Modeling a nanobody against an archaeal CheY protein

The target is a putative chemotaxis response regulator receiver protein, CheY, from Nitrososphaerota: MNPIRFSKILIVDDSESFRIKVKRLLIDAQVGYYHYEAKDGEEGISMYKKYKPHIVIMDIMMPNVGGIQAINEIMEFDPDAKIIVVSTRENKEIIDAAVKSGGAKDYIIKPFSSGAVVMTVSKQLSMNRDYKRSSTSFKQIKDLKRK

The starting binder is a nanobody (VHH): EVQLLESGGGLVQAGDSLRLSCAASGRTFIIYEMGWFRQAPGKEREFVAAIRWSGGKTYYADSVKGRFTISRDNAKNTVYLQMNSLKPEDTAIYYCAAVMFYIKKLSRGPDAADYWGQGTQVTVSS

Predicted structure:
């Protein structure tokens, strides 16, 4: 089973257009099978706990319950979480801290190329060695495809 | 960037009370935990109290339990240290500190802090 194609991806960003763009890029590249969306950090935390996605794409500069607060709660809940942070270049110091000290695995700078998103997500999915989440998803995916 | 501004220090008599304040400005949404350290002359900076920014969980050094209370006002981005029953051994420079990410805890020592205030002097005379 291809872990890049058959994975659960959660996209957390307050911009609907950003979520749609990222989701479309991933679908077109056959990266992920389920592409969940969350509009803020609170919803992102809730969706993580419910679906246990293989990867989270997290915008760190959201209002209210922001991306950093969401990273802190997700990583406290699941220290093995795979989080890719997204932000603009002006926030590079915060992005670097999230990777060095906050448990984020990688980052994407806005504005981004389609290649950057696909390659960064695919790299992290190919490095994922905990297939117990994937095994449950792959069984569900196989059943859906038969129908 | 987060900036921390302390206030409320001063000279008091043993048994008196003081309330320290630390106002956080800038990107306060990147704060996981805030707290207080103190440094007496000739001693290393030591942990006093901390409060988790979300949820309000508190931690205290054994030497201040029951006498000091940490609290927060999220509307003002401010934490407070209420210091009651002050003793001469509480004399120190008190520093506000903040941590950005959950994997660092102020109660584990000053190396955990990502941001520091400038300090406010507390002097307790007998």
């Amino acid at each position: 089973m291809n872990p890049i194609r058959f994975s659960k991806i959660l996209i957390v960003d307050d911009s609907e257009s950003f979520r749609i763009k990222v989701k479309r890029l991933l679908i077109d590249a056959q990266v992920g099978y389920y592409h969940y969306e969350a509009k803020d950090g609170e919803e992102g935390i809730s969706m993580y706990k419910k679906y246990k996605p293989h990867i989270v794409i997290m915008d760190i500069m959201m209002p209210n319950v922001g991306g950093i607060q969401a990273i802190n709660e997700i990583m406290e809940f699941d220290p093995d979480a795979k989080i890719i942070v997204v932000s603009t270049r002006e926030n590079k110091e915060i992005i670097d801290a999230a990777v060095k000290s906050g448990g984020a695995k990688d980052y994407i700078i806005k504005p981004f190329s389609s290649g950057a998103v696909v390659m960064t997500v695919s790299k992290q999915l190919s490095m994922n060695r905990d297939y117990k989440r994937s095994s449950t998803s792959f069984k569900q995916i196989k059943d859906l495809k038969r129908k | 960037e987060v900036q921390l501004l302390e206030s409320g220090g001063g000279l008091v008599q043993a048994g008196d009370s003081l309330r320290l304040s630390c106002a956080a400005s800038g990107r306060t949404f990147i704060i996981y935990e805030m707290g207080w350290f103190r440094q007496a002359p000739g001693k290393e900076r030591e942990f006093v109290a901390a409060i988790r920014w979300s949820g309000g969980k508190t931690y205290y050094a054994d030497s201040v339990k029951g006498r000091f209370t940490i609290s927060r006002d999220n509307a003002k981005n401010t934490v407070y240290l209420q210091m009651n029953s002050l003793k001469p051994e509480d004399t120190a420079i008190y520093y506000c500190a903040a941590v950005m990410f959950y994997i660092k805890k102020l109660s584990r020592g000053p190396d955990a802090a990502d941001y520091w205030g400038q300090g406010t002097q507390v002097t307790v005379s007998s």

The site is largely helical, taking in target residues 68 to 76 and 93 to 101 along with nearby loops. Each chain is numbered sequentially, without antibody numbering conventions. The binder reaches the site with all three complementarity-determining regions (CDRs), and begins as the working design against which variants are compared. All structures and binding effects are computed estimates, untested by experiment.

Variant 1. F29Y in CDR1 with R52F in CDR2 is a predicted loser for binding the target. In the working design, F29 rests on target M61 and R52 forms a salt bridge with target E76. The variant has no reliable pose, but phenylalanine cannot supply the charge for that bridge, a plausible cost.

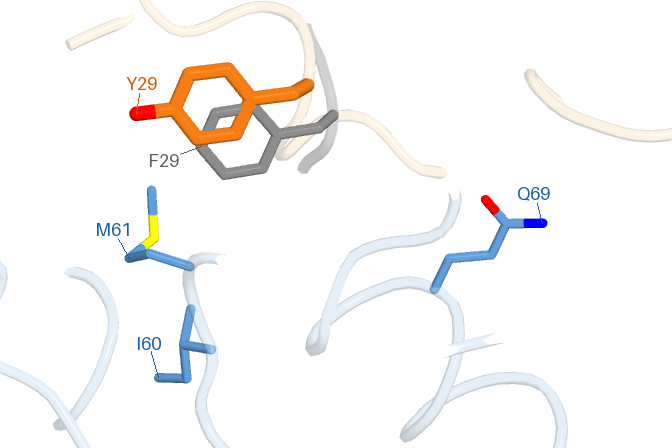
F29Y near target I60, M61 and Q69, with the old side chain gray, the new one orange and target residues blue. These views use one predicted model apiece and draw its polar contacts as dashes; a bond that most other predictions lack is treated as absent in the text.

Variant 2. Should R52K and the CDR3 replacement Y102R be made, recognition of the target is expected to deteriorate. Binder Y102 lies against target N72, M75 and E76, and its backbone hydrogen-bonds to N72. Both new residues could in principle pair with E76, yet no convincing complex emerges, so positive charge alone seems insufficient.

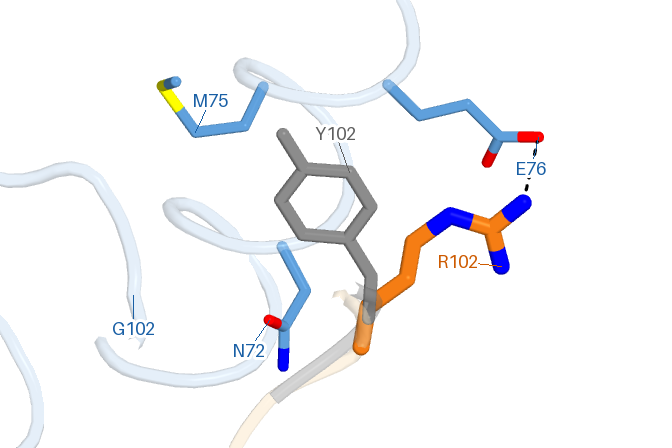
Y102R beside target N72, M75, E76 and G102.

Variant 3. Following F29Y and Y102G, the modeled complex is about equally stable. Y29 still touches target M61. Glycine gives up the ring's packing but keeps the backbone hydrogen bond to target N72, and binder F101 gains contact with N72. The Y102 ring thus appears dispensable here, and the tolerance of F29Y points toward R52F as the problem in variant 1. Neither replacement is kept.

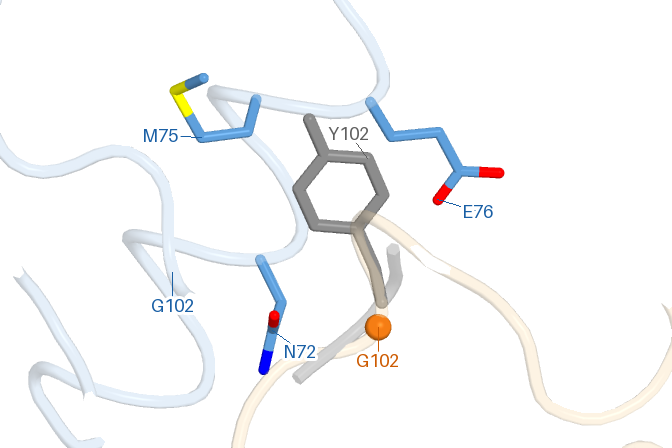
Y102G beside target N72, M75, E76 and G102.

Variant 4. Given M100Y and F101V in CDR3, predicted binding drops. Binder M100 touches target A97 and makes a backbone hydrogen bond to N72, while F101 sits among target I68, A97, A98, S101 and G102. The variant cannot be placed with confidence. Valine may underfill this mostly nonpolar patch, or the rigid tyrosine may fit less well than flexible methionine.

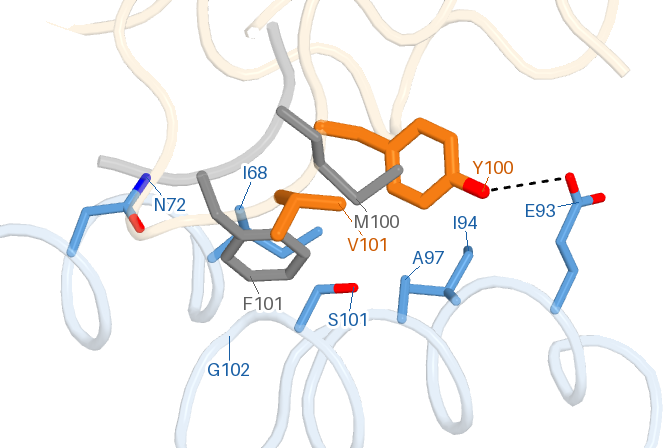
M100Y and F101V near target I68, N72, I94 and A97.

Variant 5. According to the prediction, R52Y with F101M makes the binder worse at holding the target. Its position on the target becomes uncertain. Methionine is hydrophobic but lacks the flat face of F101, and tyrosine cannot reproduce the salt bridge to target E76. Either loss could account for the result.

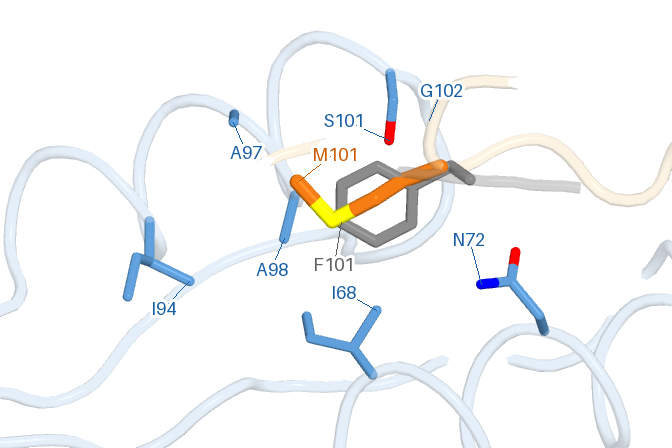
F101M among target I68, A97, A98 and S101.

Variant 6. S54K in CDR2 with F101N is a loser for binding in the model. Binder S54 has no persistent target contact to lose, and the variant yields no dependable pose. Suspicion falls more on asparagine, whose small polar amide seems ill suited to target I68, A97 and A98, although the added lysine may contribute.

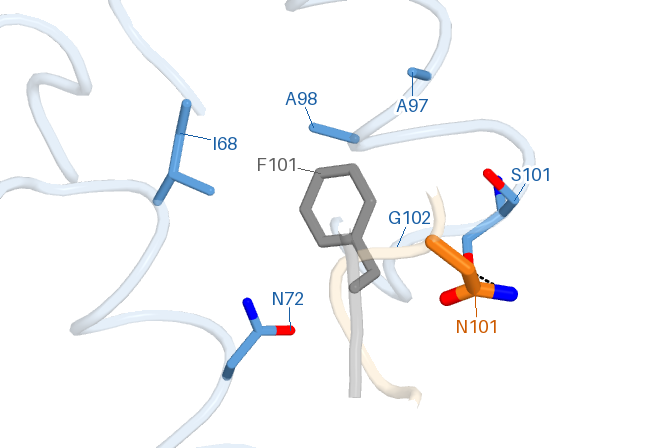
F101N among target I68, A97, A98 and S101.

Variant 7. With R27Y in CDR1 and F101Y, recognition is predicted to deteriorate. The first removes the arginine that hydrogen-bonds to target N91, and the second adds a hydroxyl to a ring already closely surrounded. No clear pose results. That hydroxyl may lack room or a polar partner.

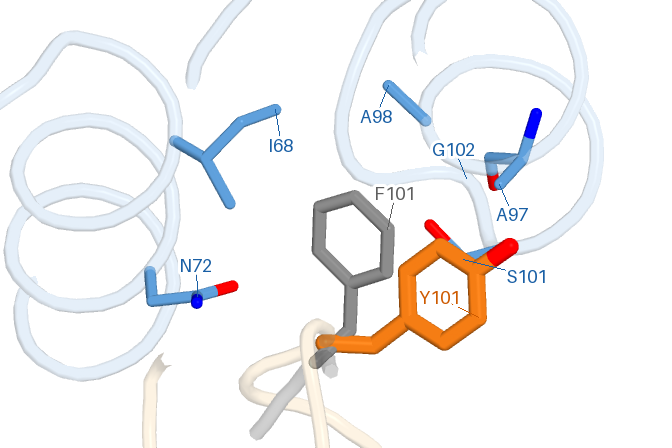
F101Y near target I68, N72, A97 and A98.

Variant 8. After Y102N and I103T in CDR3, the computed complex is less stable. Binder I103 only grazes target S101 and G102, and the variant's contacts are unresolved. Since glycine is tolerated at binder position 102, loss of the ring is an incomplete explanation. Asparagine itself, or the more polar threonine beside it, may be unfavorable.

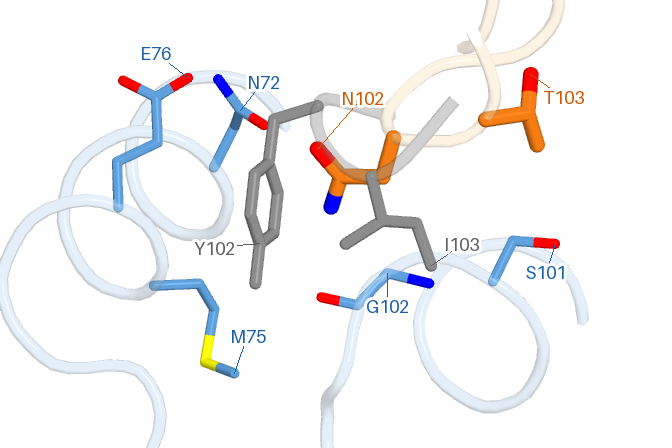
Y102N and I103T near target N72, M75, S101 and G102.

Variant 9. Predicted binding falls with Y32E in CDR1 and F101L. Binder Y32 leans on target N72 and hydrogen-bonds to E76, and the model finds no secure placement for the variant. Glutamate could be repelled by E76, while leucine may cover the nonpolar patch less fully than phenylalanine.

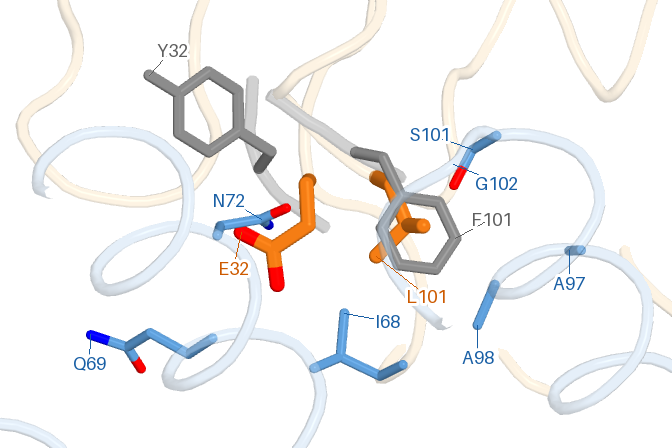
Y32E and F101L near target I68, Q69, N72 and A97.

Variant 10. F29T with F101Y leaves the binder worse at holding the target, according to the prediction. Threonine shortens the side chain that meets target M61, and the pose is again indeterminate. F101Y has now fared poorly with different partners, which strengthens the case against its hydroxyl without isolating it.

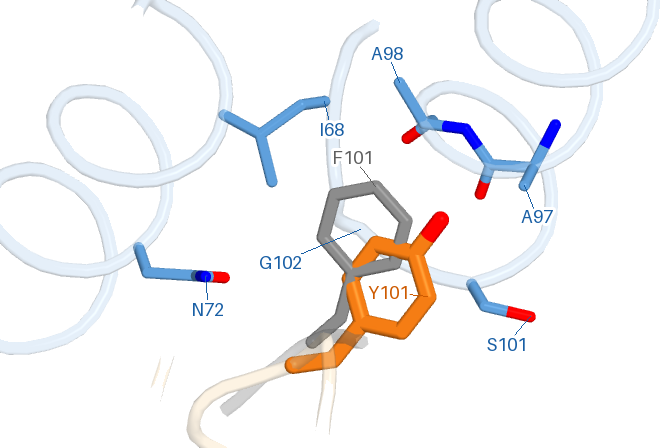
F101Y beside target I68, A98, S101 and G102.

Variant 11. R27M with K104T in CDR3 counts as a predicted loser. Methionine cannot reproduce the arginine's hydrogen bond to target N91, and threonine lacks the reach of K104, which lies against target S101. Without a trustworthy pose, the effects cannot be separated.

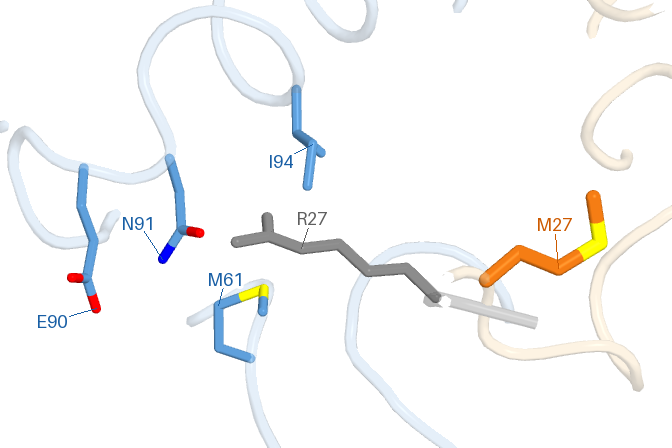
R27M near target M61, E90, N91 and I94, with the variant laid onto the earlier design's pose.

Variant 12. Should I30L in CDR1 and I103L be made, recognition is expected to improve. L30 retains the contact with target I68 and also reaches I94. L103 packs against target S101 and G102, which isoleucine only brushes. Leucine is the same size as isoleucine but branches farther from the backbone, so the gain probably reflects better fit at one or both positions. This variant becomes the working design.

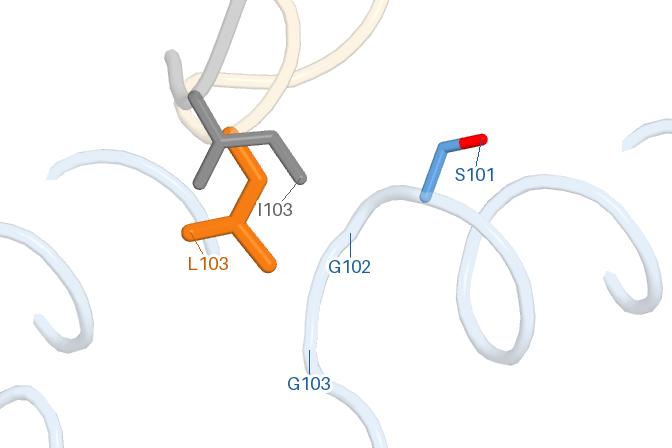
I103L beside target S101, G102 and G103.

Variant 13. Following M100N and L103S, the modeled complex is much less stable. Asparagine could in principle retain the backbone bond from binder position 100 to target N72, but serine is too short to pack as L103 does on target S101 and G102. No credible pose remains, suggesting that nonpolar bulk matters at one or both positions.

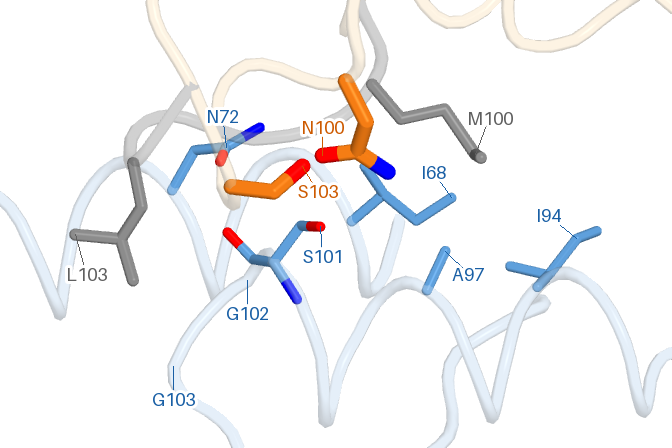
M100N and L103S near target I68, N72, S101 and G102, with the variant superimposed on the earlier design's pose.

Variant 14. Given L30F and F101T, predicted binding drops sharply. In the working design, L30 meets target I68 and I94, and the F101 contacts now extend to target I71. The variant's orientation is unresolved. Threonine probably leaves much of the F101 patch uncovered, and a ring at position 30 may be too bulky.

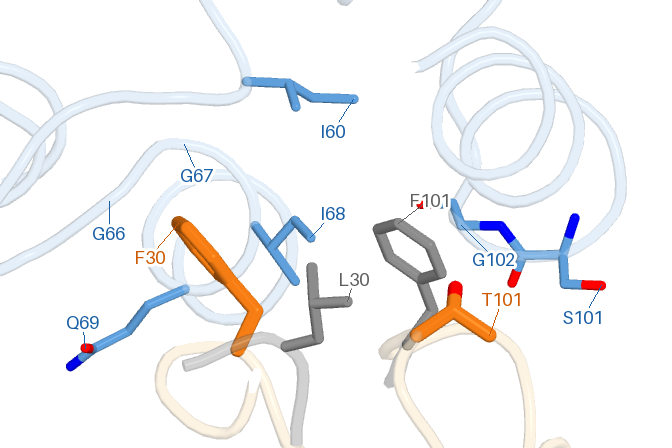
L30F and F101T near target G67, I68, S101 and G102, with the variant overlaid on the earlier design's pose.

Variant 15. According to the prediction, F29K with Y32M makes the binder far better at holding the target. K29 gives up the contact with target M61 and finds no steady partner, while M32 lies on target I68 and Q69, where tyrosine lay on N72. Binder M100 gains target I68 and I94, and L103 gains M75, as L30 loses I68 and Y102 loses M75. Flexible methionine may let the loops settle more closely on the hydrophobic surface, though its effect cannot be separated from that of lysine. Both replacements enter the working design.

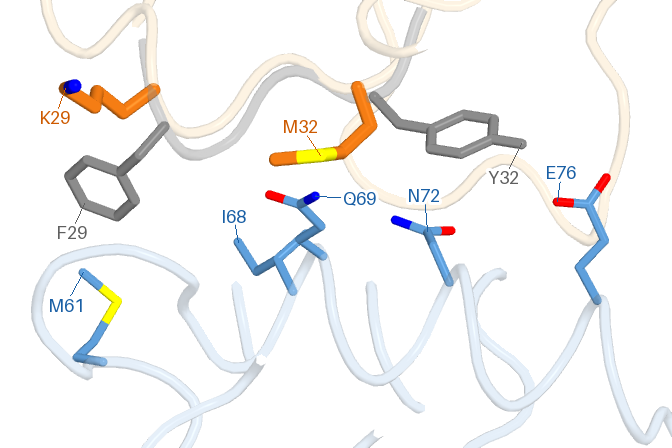
F29K and Y32M near target M61, I68, Q69 and N72.

Variant 16. M32Y with L103A is a heavy loser for predicted binding. Tyrosine returns in place of the methionine on target I68 and Q69, and alanine trims the leucine that touches target M75 and G102. The model no longer settles on a pose. Either change could undo the packing, and neither is kept.

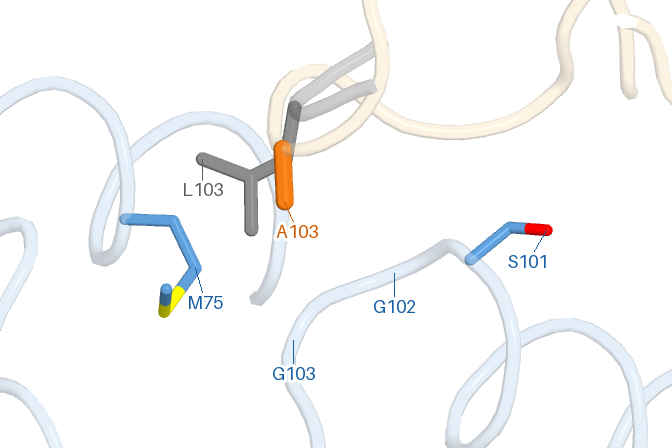
L103A beside target M75, S101, G102 and G103.

The best design overall is variant 15, carrying F29K, I30L, Y32M and I103L: EVQLLESGGGLVQAGDSLRLSCAASGRTKLIMEMGWFRQAPGKEREFVAAIRWSGGKTYYADSVKGRFTISRDNAKNTVYLQMNSLKPEDTAIYYCAAVMFYLKKLSRGPDAADYWGQGTQVTVSS

It is predicted to bind far better than the starting nanobody, with moderate confidence in the modeled interface.

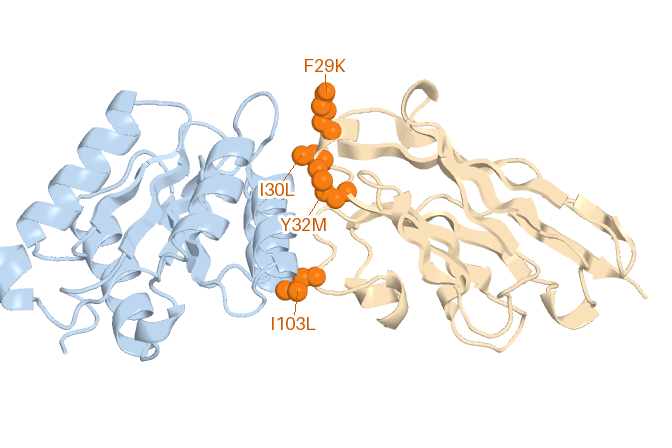
The final complex, with the target pale blue, the binder pale orange and side chains that differ from the start shown as orange spheres.

For this target, the predictions favor well-fitted hydrophobic side chains. Binder F101 is central, covering target I68, I71, A97, A98, S101 and G102. Around it, the favored residues are flexible methionines at binder positions 32 and 100, sharing target I68, and leucines at 30 and 103, reaching target I94 and M75 respectively. Polar contacts complete the interface: binder R52 pairs with target E76, the backbone at binder positions 100 and 102 bonds to target N72, and binder Y115 hydrogen-bonds to target E93. Binder K104 rests on target S101. Aromatic rings appear optional at binder positions 29 and 102.

The predictions disfavor replacing F101, even with tyrosine, or R52, even with lysine. They also discourage small or polar residues at binder position 103, asparagine or tyrosine at 100, and glutamate at 32. Because every variant combines replacements, these preferences are inferences from the overall pattern.